The starting design is a helical minibinder of 92 residues, modelled against an M15 family metallopeptidase from an unclassified Cryobacterium.

Target sequence: MGASKAATKMLATYQAETGRRMQSQSAYRSYATQVSVYNASVRIRGVAATDKIIARPGTSEHQTGWAIDVSALPSNCSLSTCFANTHQGKWLSANAWRFGFLLRYPANKVAVTGYSFEPWHYRFVGPYLTTEMRRTGFTTLEEFFRLPAAPSY

Starting binder sequence: SSSRFRAIRRLAVELMEAAVQIAGGEESPEDYVALLRILYSEALRDAGLSSDYEDEFEKIIDEAVEGKDLRSVLDKLRRLFLRMLERVAASA

This is the structural model for those sequences.
């Protein structure tokens, strides 16, 4: 299941289970990444074949949707650390794994990830990986993959 | 150079994640592989690293696509990225 379908299912399941709503405020690949992917495919297989499978840069909801920023409906604590205390933020922290979404930058792991707490920011990594991380107790990909900690400033 | 370190470290996470998804039978492994090759090449250029790292990466990804043992693929990827991180840290 791709990231877009998984996000749609997660948002719908939240509403079905709770009667409340949340939305993906952005689902996003960088423009630079899309340019690179498209041009490399064109070089390998030509424009016609590429257009069947990869959107042209700047034209697409099909840019990589590997990350989403989630917000509450009605709006509350959008893109702010207080989102963690909303009903939506709490439900996501307990349930996003069911849909292959990982809280990418948790609060207690800044030294590991190198990024501040972002309770709205979920990354699609697939349900196999989120299930294994839950079983092993690791909350960051860096720890799960045994990578060195980010350097401090 | 700490931004370069973090960029390569983030790429390592993405590539190891993709290897797990390929082994799990993702619908379109070709799309993942194409994306990862592009991201990897960009990271090498941004870090000023040798194209020899591209050759090594390509061999490891071929093993993942062929269904080689996932632990072996992840260990090889980890070792490759540790060398890249050491090189970037040393050049800072």
């Amino acid at each position: 299941m791709g990231a877009s379908k998984a996000a749609t299912k997660m948002l719908a399941t939240y509403q079905a289970e709770t009667g409340r709503r949340m939305q993906s405020q952005s689902a996003y690949r960088s423009y630079a990444t899309q340019v690179s992917v498209y041009n490399a495919s064109v070089r390998i297989r030509g424009v016609a074949a590429t257009d069947k499978i990869i959107a042209r840069p700047g034209t697409s909801e099909h840019q990589t949707g590997w990350a989403i920023d989630v917000s509450a409906l009605p709006s509350n604590c959008s893109l702010s650390t207080c989102f963690a205390n909303t009903h939506q933020g709490k439900w996501l922290s307990a349930n996003a794994w069911r849909f292959g979404f990982l809280l990418r930058y948790p609060a207690n792991k800044v030294a590991v990830t190198g990024y501040s707490f972002e309770p709205w920011h979920y990354r699609f990594v697939g349900p196999y990986l989120t299930t294994e991380m839950r079983r092993t107790g690791f909350t960051t990909l860096e720890e799960f993959f045994r990578l060195p900690a980010a350097p401090s400033y | 150079s700490s931004s370069r370190f973090r960029a390569i470290r983030r790429l390592a996470v993405e590539l190891m994640e993709a290897a797990v998804q390929i082994a799990g039978g993702e619908e379109s492994p070709e799309d993942y592989v194409a994306l990862l090759r592009i991201l990897y090449s960009e990271a090498l250029r941004d870090a000023g690293l040798s194209s020899d790292y591209e050759d090594e990466f390509e061999k490891i990804i071929d093993e993942a696509v062929e269904g080689k043992d996932l632990r072996s693929v992840l260990d090889k990827l980890r070792r490759l990225f540790l060398r890249m991180l050491e090189r970037v840290a040393a050049s800072a």

Helix 1 of the binder supplies most of the interface. Its A12, V13, M16 and V20 lie along a largely nonpolar target surface that includes L141, F145 and L147, while its E14 and E17 form salt bridges with target R123. Binder R9 and Q21 hydrogen-bond to the target backbone, and F5 rests on target P151. Helix 4 meets the target loop at R146 and P148, and helix 2 touches target V37 and A40.

All structures and binding effects here come from computation and would take experiments to confirm. Each step adds one or two mutations to the best design so far.

How does binding shift, if at all, with the E17D variant of this binder? It is predicted to stay about level. The shorter acid on helix 1 keeps the salt bridge with target R123 and the contact with V125, and also touches F145. Binder R10 gains a hydrogen bond to target Y115, but these additions bring no clear benefit, and the starting design stays.

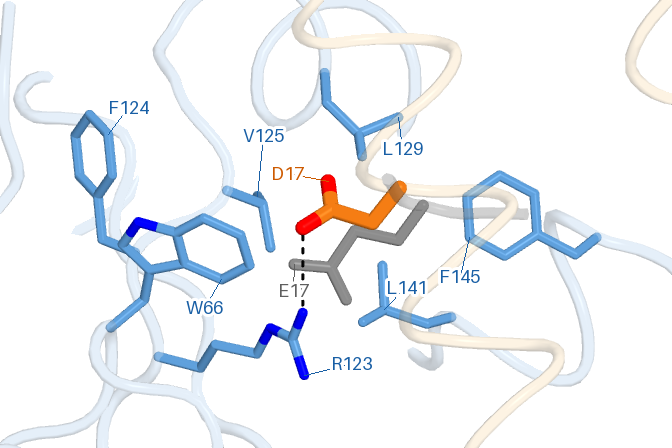
E17D near target R123, V125 and F145, with the old side chain in gray, the new one in orange and target residues in blue. Throughout, dashed lines are the polar contacts of just the one model drawn; a bond that most other predictions lack is treated as absent in the text.

What happens to binding if we go with E14R/V20Q? Predicted binding gets weaker, and the pair is dropped. The variant has no reliable pose, so any reason is an inference. A positive charge replaces an acid paired with target R123, and a polar amide replaces a valine lying on target F145. Either could be costly.

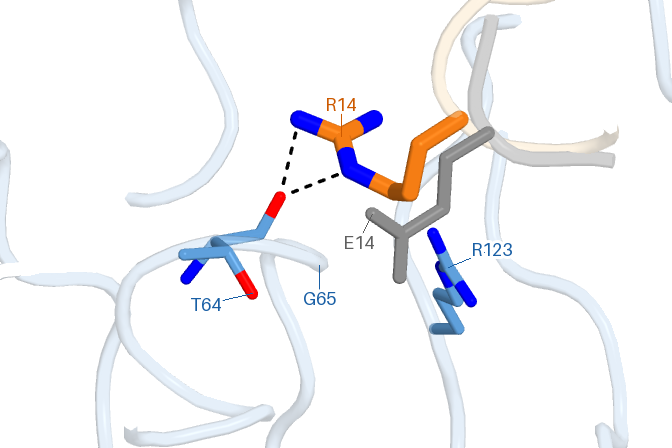
E14R with target T64, G65 and R123.

R9Y/L82P would impair recognition of the target. True? True, recognition is predicted to suffer, and neither mutation is kept. The binder cannot be placed with confidence. Tyrosine is unlikely to reproduce arginine's hydrogen bonds to the backbone of target V112 and P148, while proline may distort helix 4 where leucine meets P148. This step cannot separate the two effects.

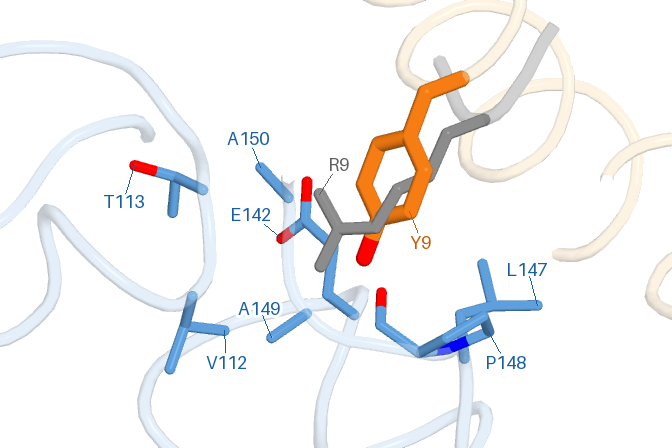
R9Y, laid onto the earlier design's pose, near target V112, E142 and P148.

Does binding shift with E14V/M16F? It shifts downward in the prediction, so the starting design remains the best design so far. Valine cannot form the salt bridge to target R123, and a rigid phenylalanine may fit against target F145 less easily than methionine does. Without a dependable pose, both explanations are tentative.

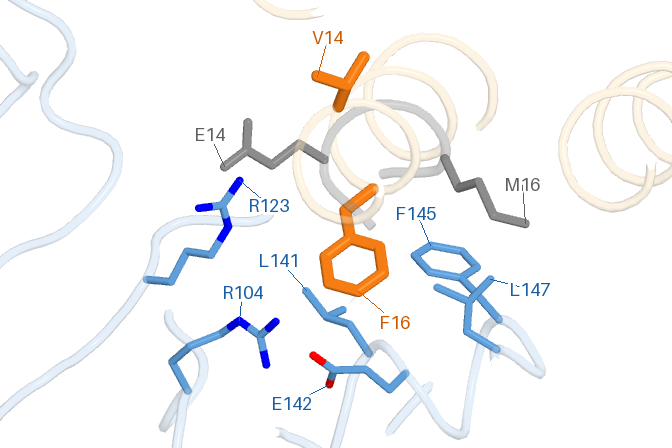
E14V/M16F, overlaid on the earlier pose, with target R123, L141, F145 and L147.

What does F5W/E14D do to binding? Predicted binding improves greatly, and this becomes the best design so far. Near the start of helix 1, phenylalanine touches only target P151, whereas tryptophan spreads across P148, A150 and P151. Binder D14 preserves the salt bridge with target R123.

Elsewhere, binder R9 gains a hydrogen bond to the backbone of target T113 and M16 reaches target L147, although R78 loses its bond to the backbone of target R146. A broad aromatic ring plausibly suits this proline-rich loop, but the gain belongs to the two mutations together.

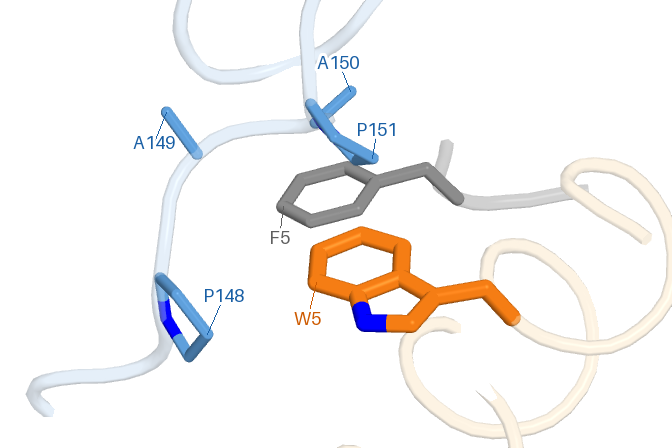
F5W beside target P148, A149, A150 and P151.

Is it true that A12V/L39V would impair recognition? Yes, the predicted loss is large, and the pair is discarded. On helix 1, V12 touches target L147 just as alanine does. On helix 2, shortening L39 removes a glancing contact with target T64. Binder R9 also loses its hydrogen bond to target T113, and binder L74 leaves target F145. Valine favors helices less than either residue it replaces, and its bulk at position 12 may nudge the interface out of place.

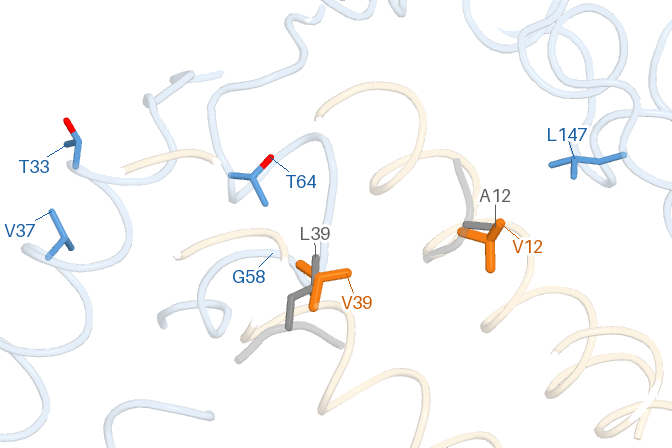
A12V/L39V with target V37, G58, T64 and L147.

Which way, if any, does binding move with R78K? It is predicted to fall sharply, so arginine stays. On helix 4, R78 lies against target R146 despite their like charges, and the lysine variant yields no trustworthy pose. Since the charge is unchanged, arginine's reach or its flat guanidinium group, which can stack on another arginine, may be what matters.

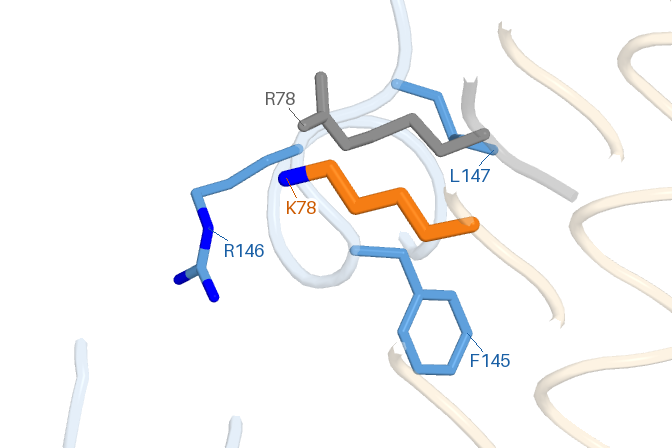
R78K next to target F145, R146 and L147.

What happens if we go with V20L/E26S? Computed binding gets much weaker, and both mutations are left behind. Binder V20 sits against target Y128 and F145, while E26, in a binder loop, has no consistent partner. Leucine's shape may fit poorly, but the variant's placement is uncertain and the loop mutation could also be responsible.

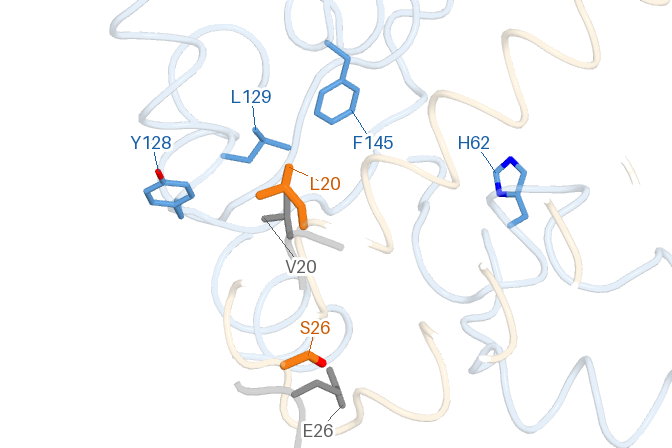
V20L/E26S with target H62, Y128, L129 and F145.

L82M would impair recognition of the target. True? Not true; predicted recognition stays steady. Methionine on helix 4 covers target P148 as leucine does, suggesting that either nonaromatic, hydrophobic chain can serve. With no clear gain, L82 is retained.

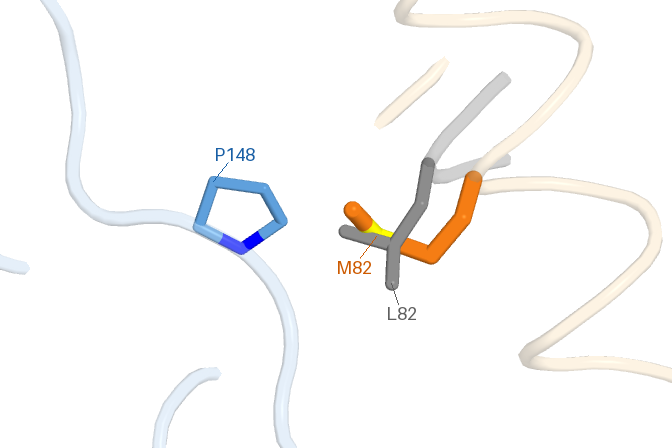
L82M beside target P148.

How does binding shift with E26N? It shifts downward in the prediction, so E26 stays. The glutamate in this binder loop makes no lasting contact, and asparagine only grazes target G126 and P127. These contacts do not explain the loss.

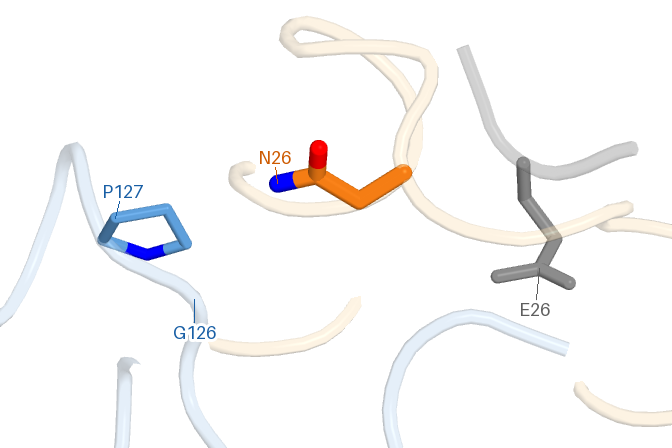
E26N near target G126 and P127, with the old binder laid onto the new pose.

What becomes of binding with R6H/R78L? It is expected to weaken, and the pair is not kept. On helix 1, histidine trades arginine's hydrogen bond to target Y153 for contact with A150. On helix 4, leucine touches target R146 and L147 and removes the pairing of like charges, while binder R9 loses contact with target E142. Any relief from repulsion seems too small to offset what is lost.

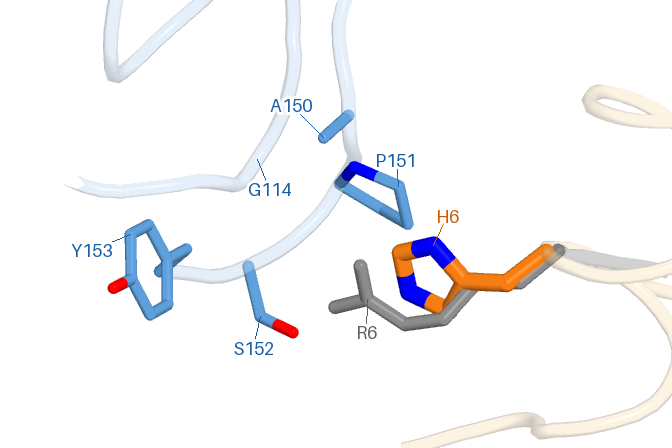
R6H among target G114, A150, P151 and Y153.

Would L82F impair recognition? Yes, severely, according to the prediction, and leucine stays. No convincing pose emerges. Since leucine and methionine both fit against target P148, this helix 4 site may lack room for a rigid aromatic ring.

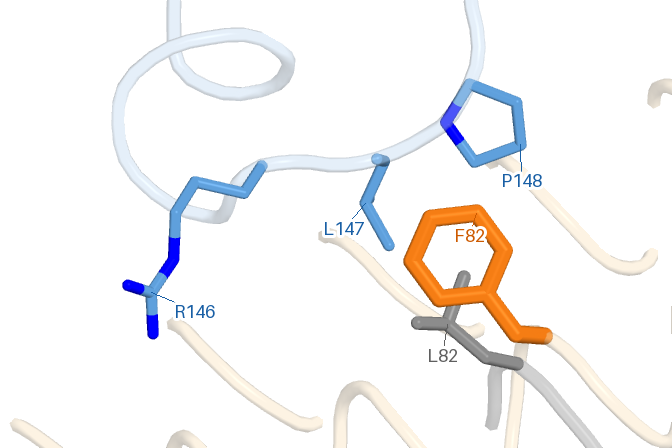
L82F with target R146, L147 and P148.

How does binding respond, if at all, to M16Y/R78S? It drops steeply in the prediction, and the pair is set aside. Tyrosine may crowd the place where binder M16 meets target F145 and L147, and serine is probably too short to lie along target R146. The variant has no well-defined pose, and neither mutation can be singled out.

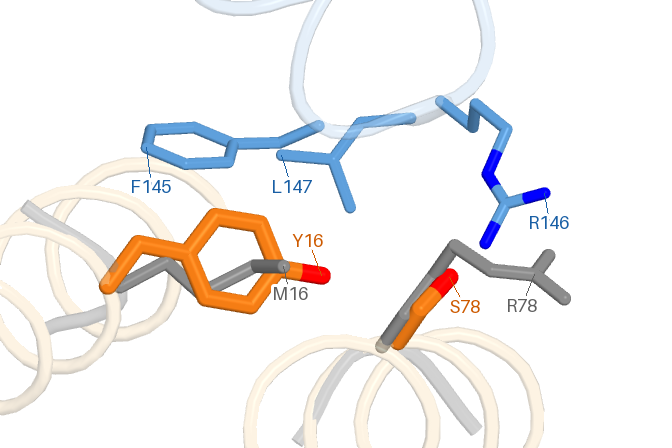
M16Y/R78S, superimposed on the earlier pose, with target F145, R146 and L147.

What happens to binding if we choose S2M/L35K? Predicted binding gets weaker, so F5W/E14D remains the best design so far. At the tip of helix 1, methionine exchanges serine's faint contact with target Y153 for packing against P151. Binder position 35, on helix 2, has no stable partner before or after. Binder S3 gains a hydrogen bond to target R56 and R10 a salt bridge with target E61, so the contacts leave the decline unexplained.

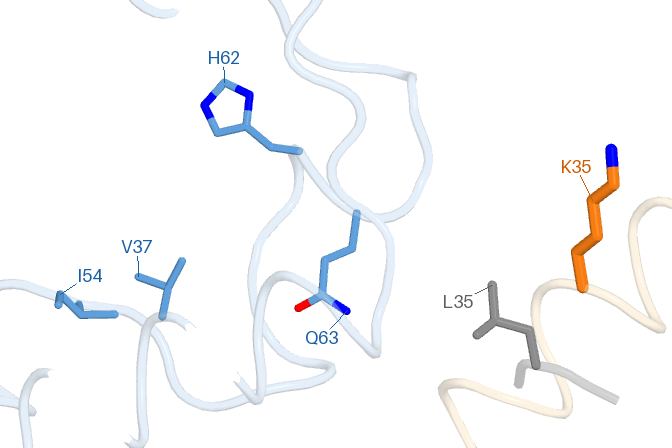
L35K with target V37, I54, H62 and Q63.

E17I would impair recognition of the target. True? Not true; predicted recognition improves greatly, and E17I joins the best design so far. Isoleucine gives up the salt bridge with target R123, keeps the contacts with V125 and F145, and adds L141. The gain comes even though binder V13 leaves target E142 and D75 loses its salt bridge with target R146.

This part of helix 1 faces mostly nonpolar side chains, which probably suit isoleucine better than an acid that must shed water to sit there. That reading also fits E17D, where swapping one acid for another changes little.

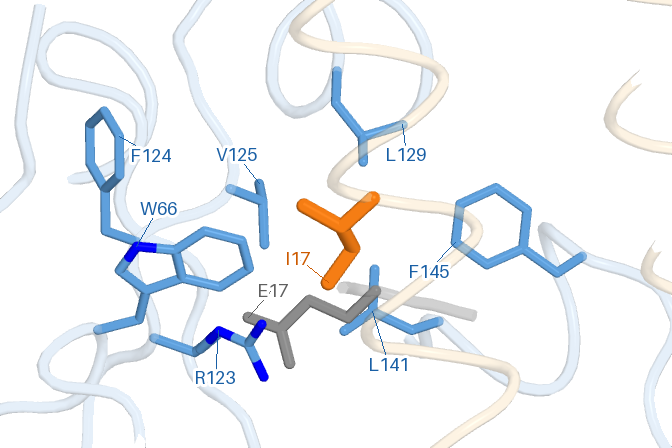
E17I among target R123, V125, L141 and F145.

Is there any shift in binding with A7T? Essentially none is predicted, so alanine stays. Threonine gives this helix 1 position a contact with target T59 where alanine has no regular partner, and binder L39 now meets target Y31. Both contacts lie outside the main hydrophobic patch and appear to add little.

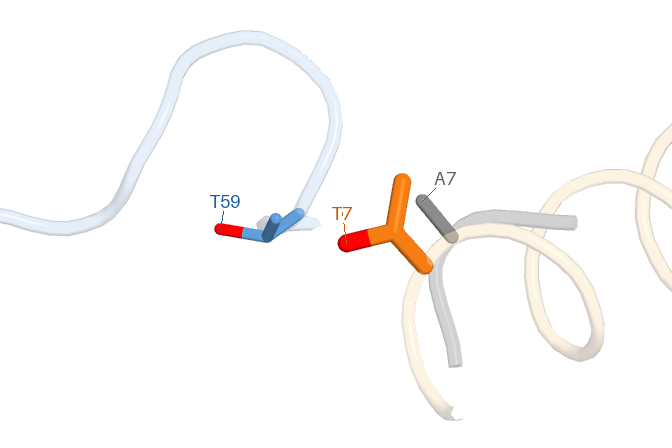
A7T next to target T59.

What happens to binding with V20M? It improves in the prediction, and the mutation is carried forward. Methionine keeps valine's contacts with target Y128 and F145 and extends to L129, E132 and F144. Binder Q21 also settles against target V125, and D75 regains its salt bridge with target R146. A long, flexible, nonpolar chain seems to fill this site more fully. Polar glutamine and branched leucine may not do the same, though each appears only alongside another mutation and in an earlier design.

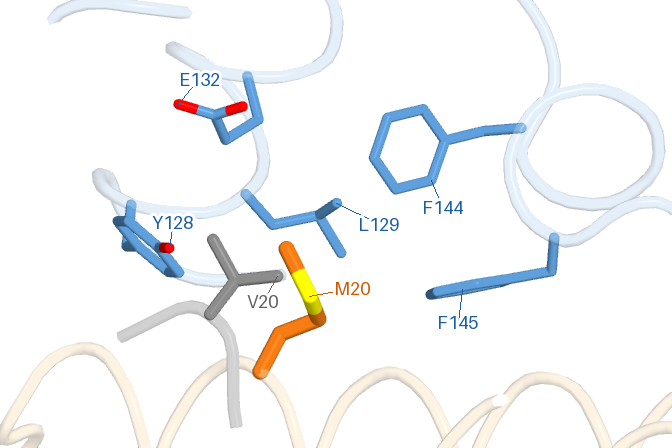
V20M with target Y128, L129, E132, F144 and F145.

Is it true that R78A/E86D would impair recognition? True, predicted recognition declines, and the pair is not adopted. In the best design so far, R78 lies along target R146 and hydrogen-bonds to its backbone, whereas alanine merely brushes target F145. Position 86, also on helix 4, has no persistent contact with either acid. Binder R71 comes close to the like charge of target R146, and R10 loses a hydrogen bond to target Y115. Losing R78 is the likelier cause, given R78K, but E86D cannot be excluded.

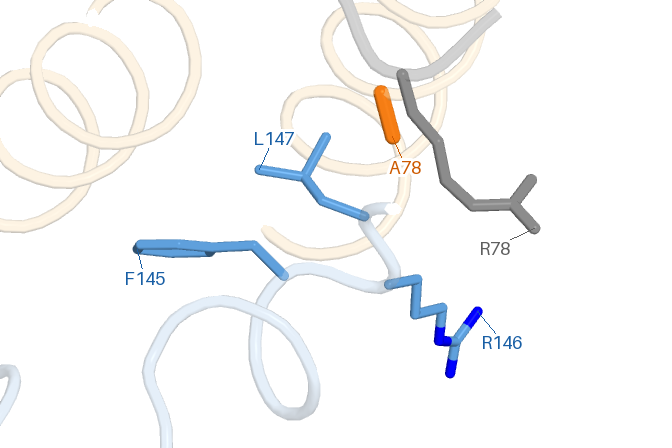
R78A near target F145, R146 and L147.

The best design overall is F5W/E14D/E17I/V20M. It is predicted to bind far better than the starting design, and its interface is modelled with confidence.

Final binder sequence: SSSRWRAIRRLAVDLMIAAMQIAGGEESPEDYVALLRILYSEALRDAGLSSDYEDEFEKIIDEAVEGKDLRSVLDKLRRLFLRMLERVAASA

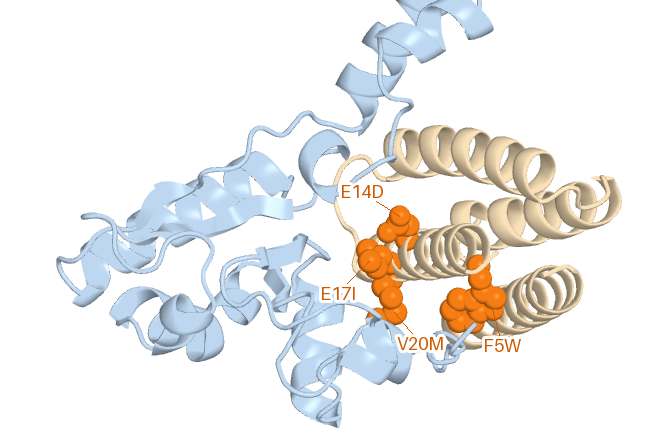
The whole final complex, with the target in pale blue, the binder in pale orange and the side chains that differ from the start as orange spheres.

The predictions favor a binder whose helix 1 presents a continuous hydrophobic face to target V125, Y128, L129, L141, F144, F145 and L147. Isoleucine at binder position 17 and methionine at 20 have the clearest support, and A12, V13 and M16 complete that face. Tryptophan at 5, covering the target loop from P148 to P151, is favored together with aspartate at 14, which pairs with target R123. Binder R9 and Q21 supply hydrogen bonds to the target backbone. On helix 4, the predictions favor arginine at 78 against target R146, and leucine or methionine at 82 against target P148.

The clearest things to avoid in the binder are lysine at 78, phenylalanine at 82 and asparagine at 26. With less certainty, paired mutations also argue against removing the acid at 14, replacing R9, enlarging A12 or placing an aromatic ring at 16. Extra contacts outside the main patch bring no predicted gain in these steps, while a closer hydrophobic fit within it does.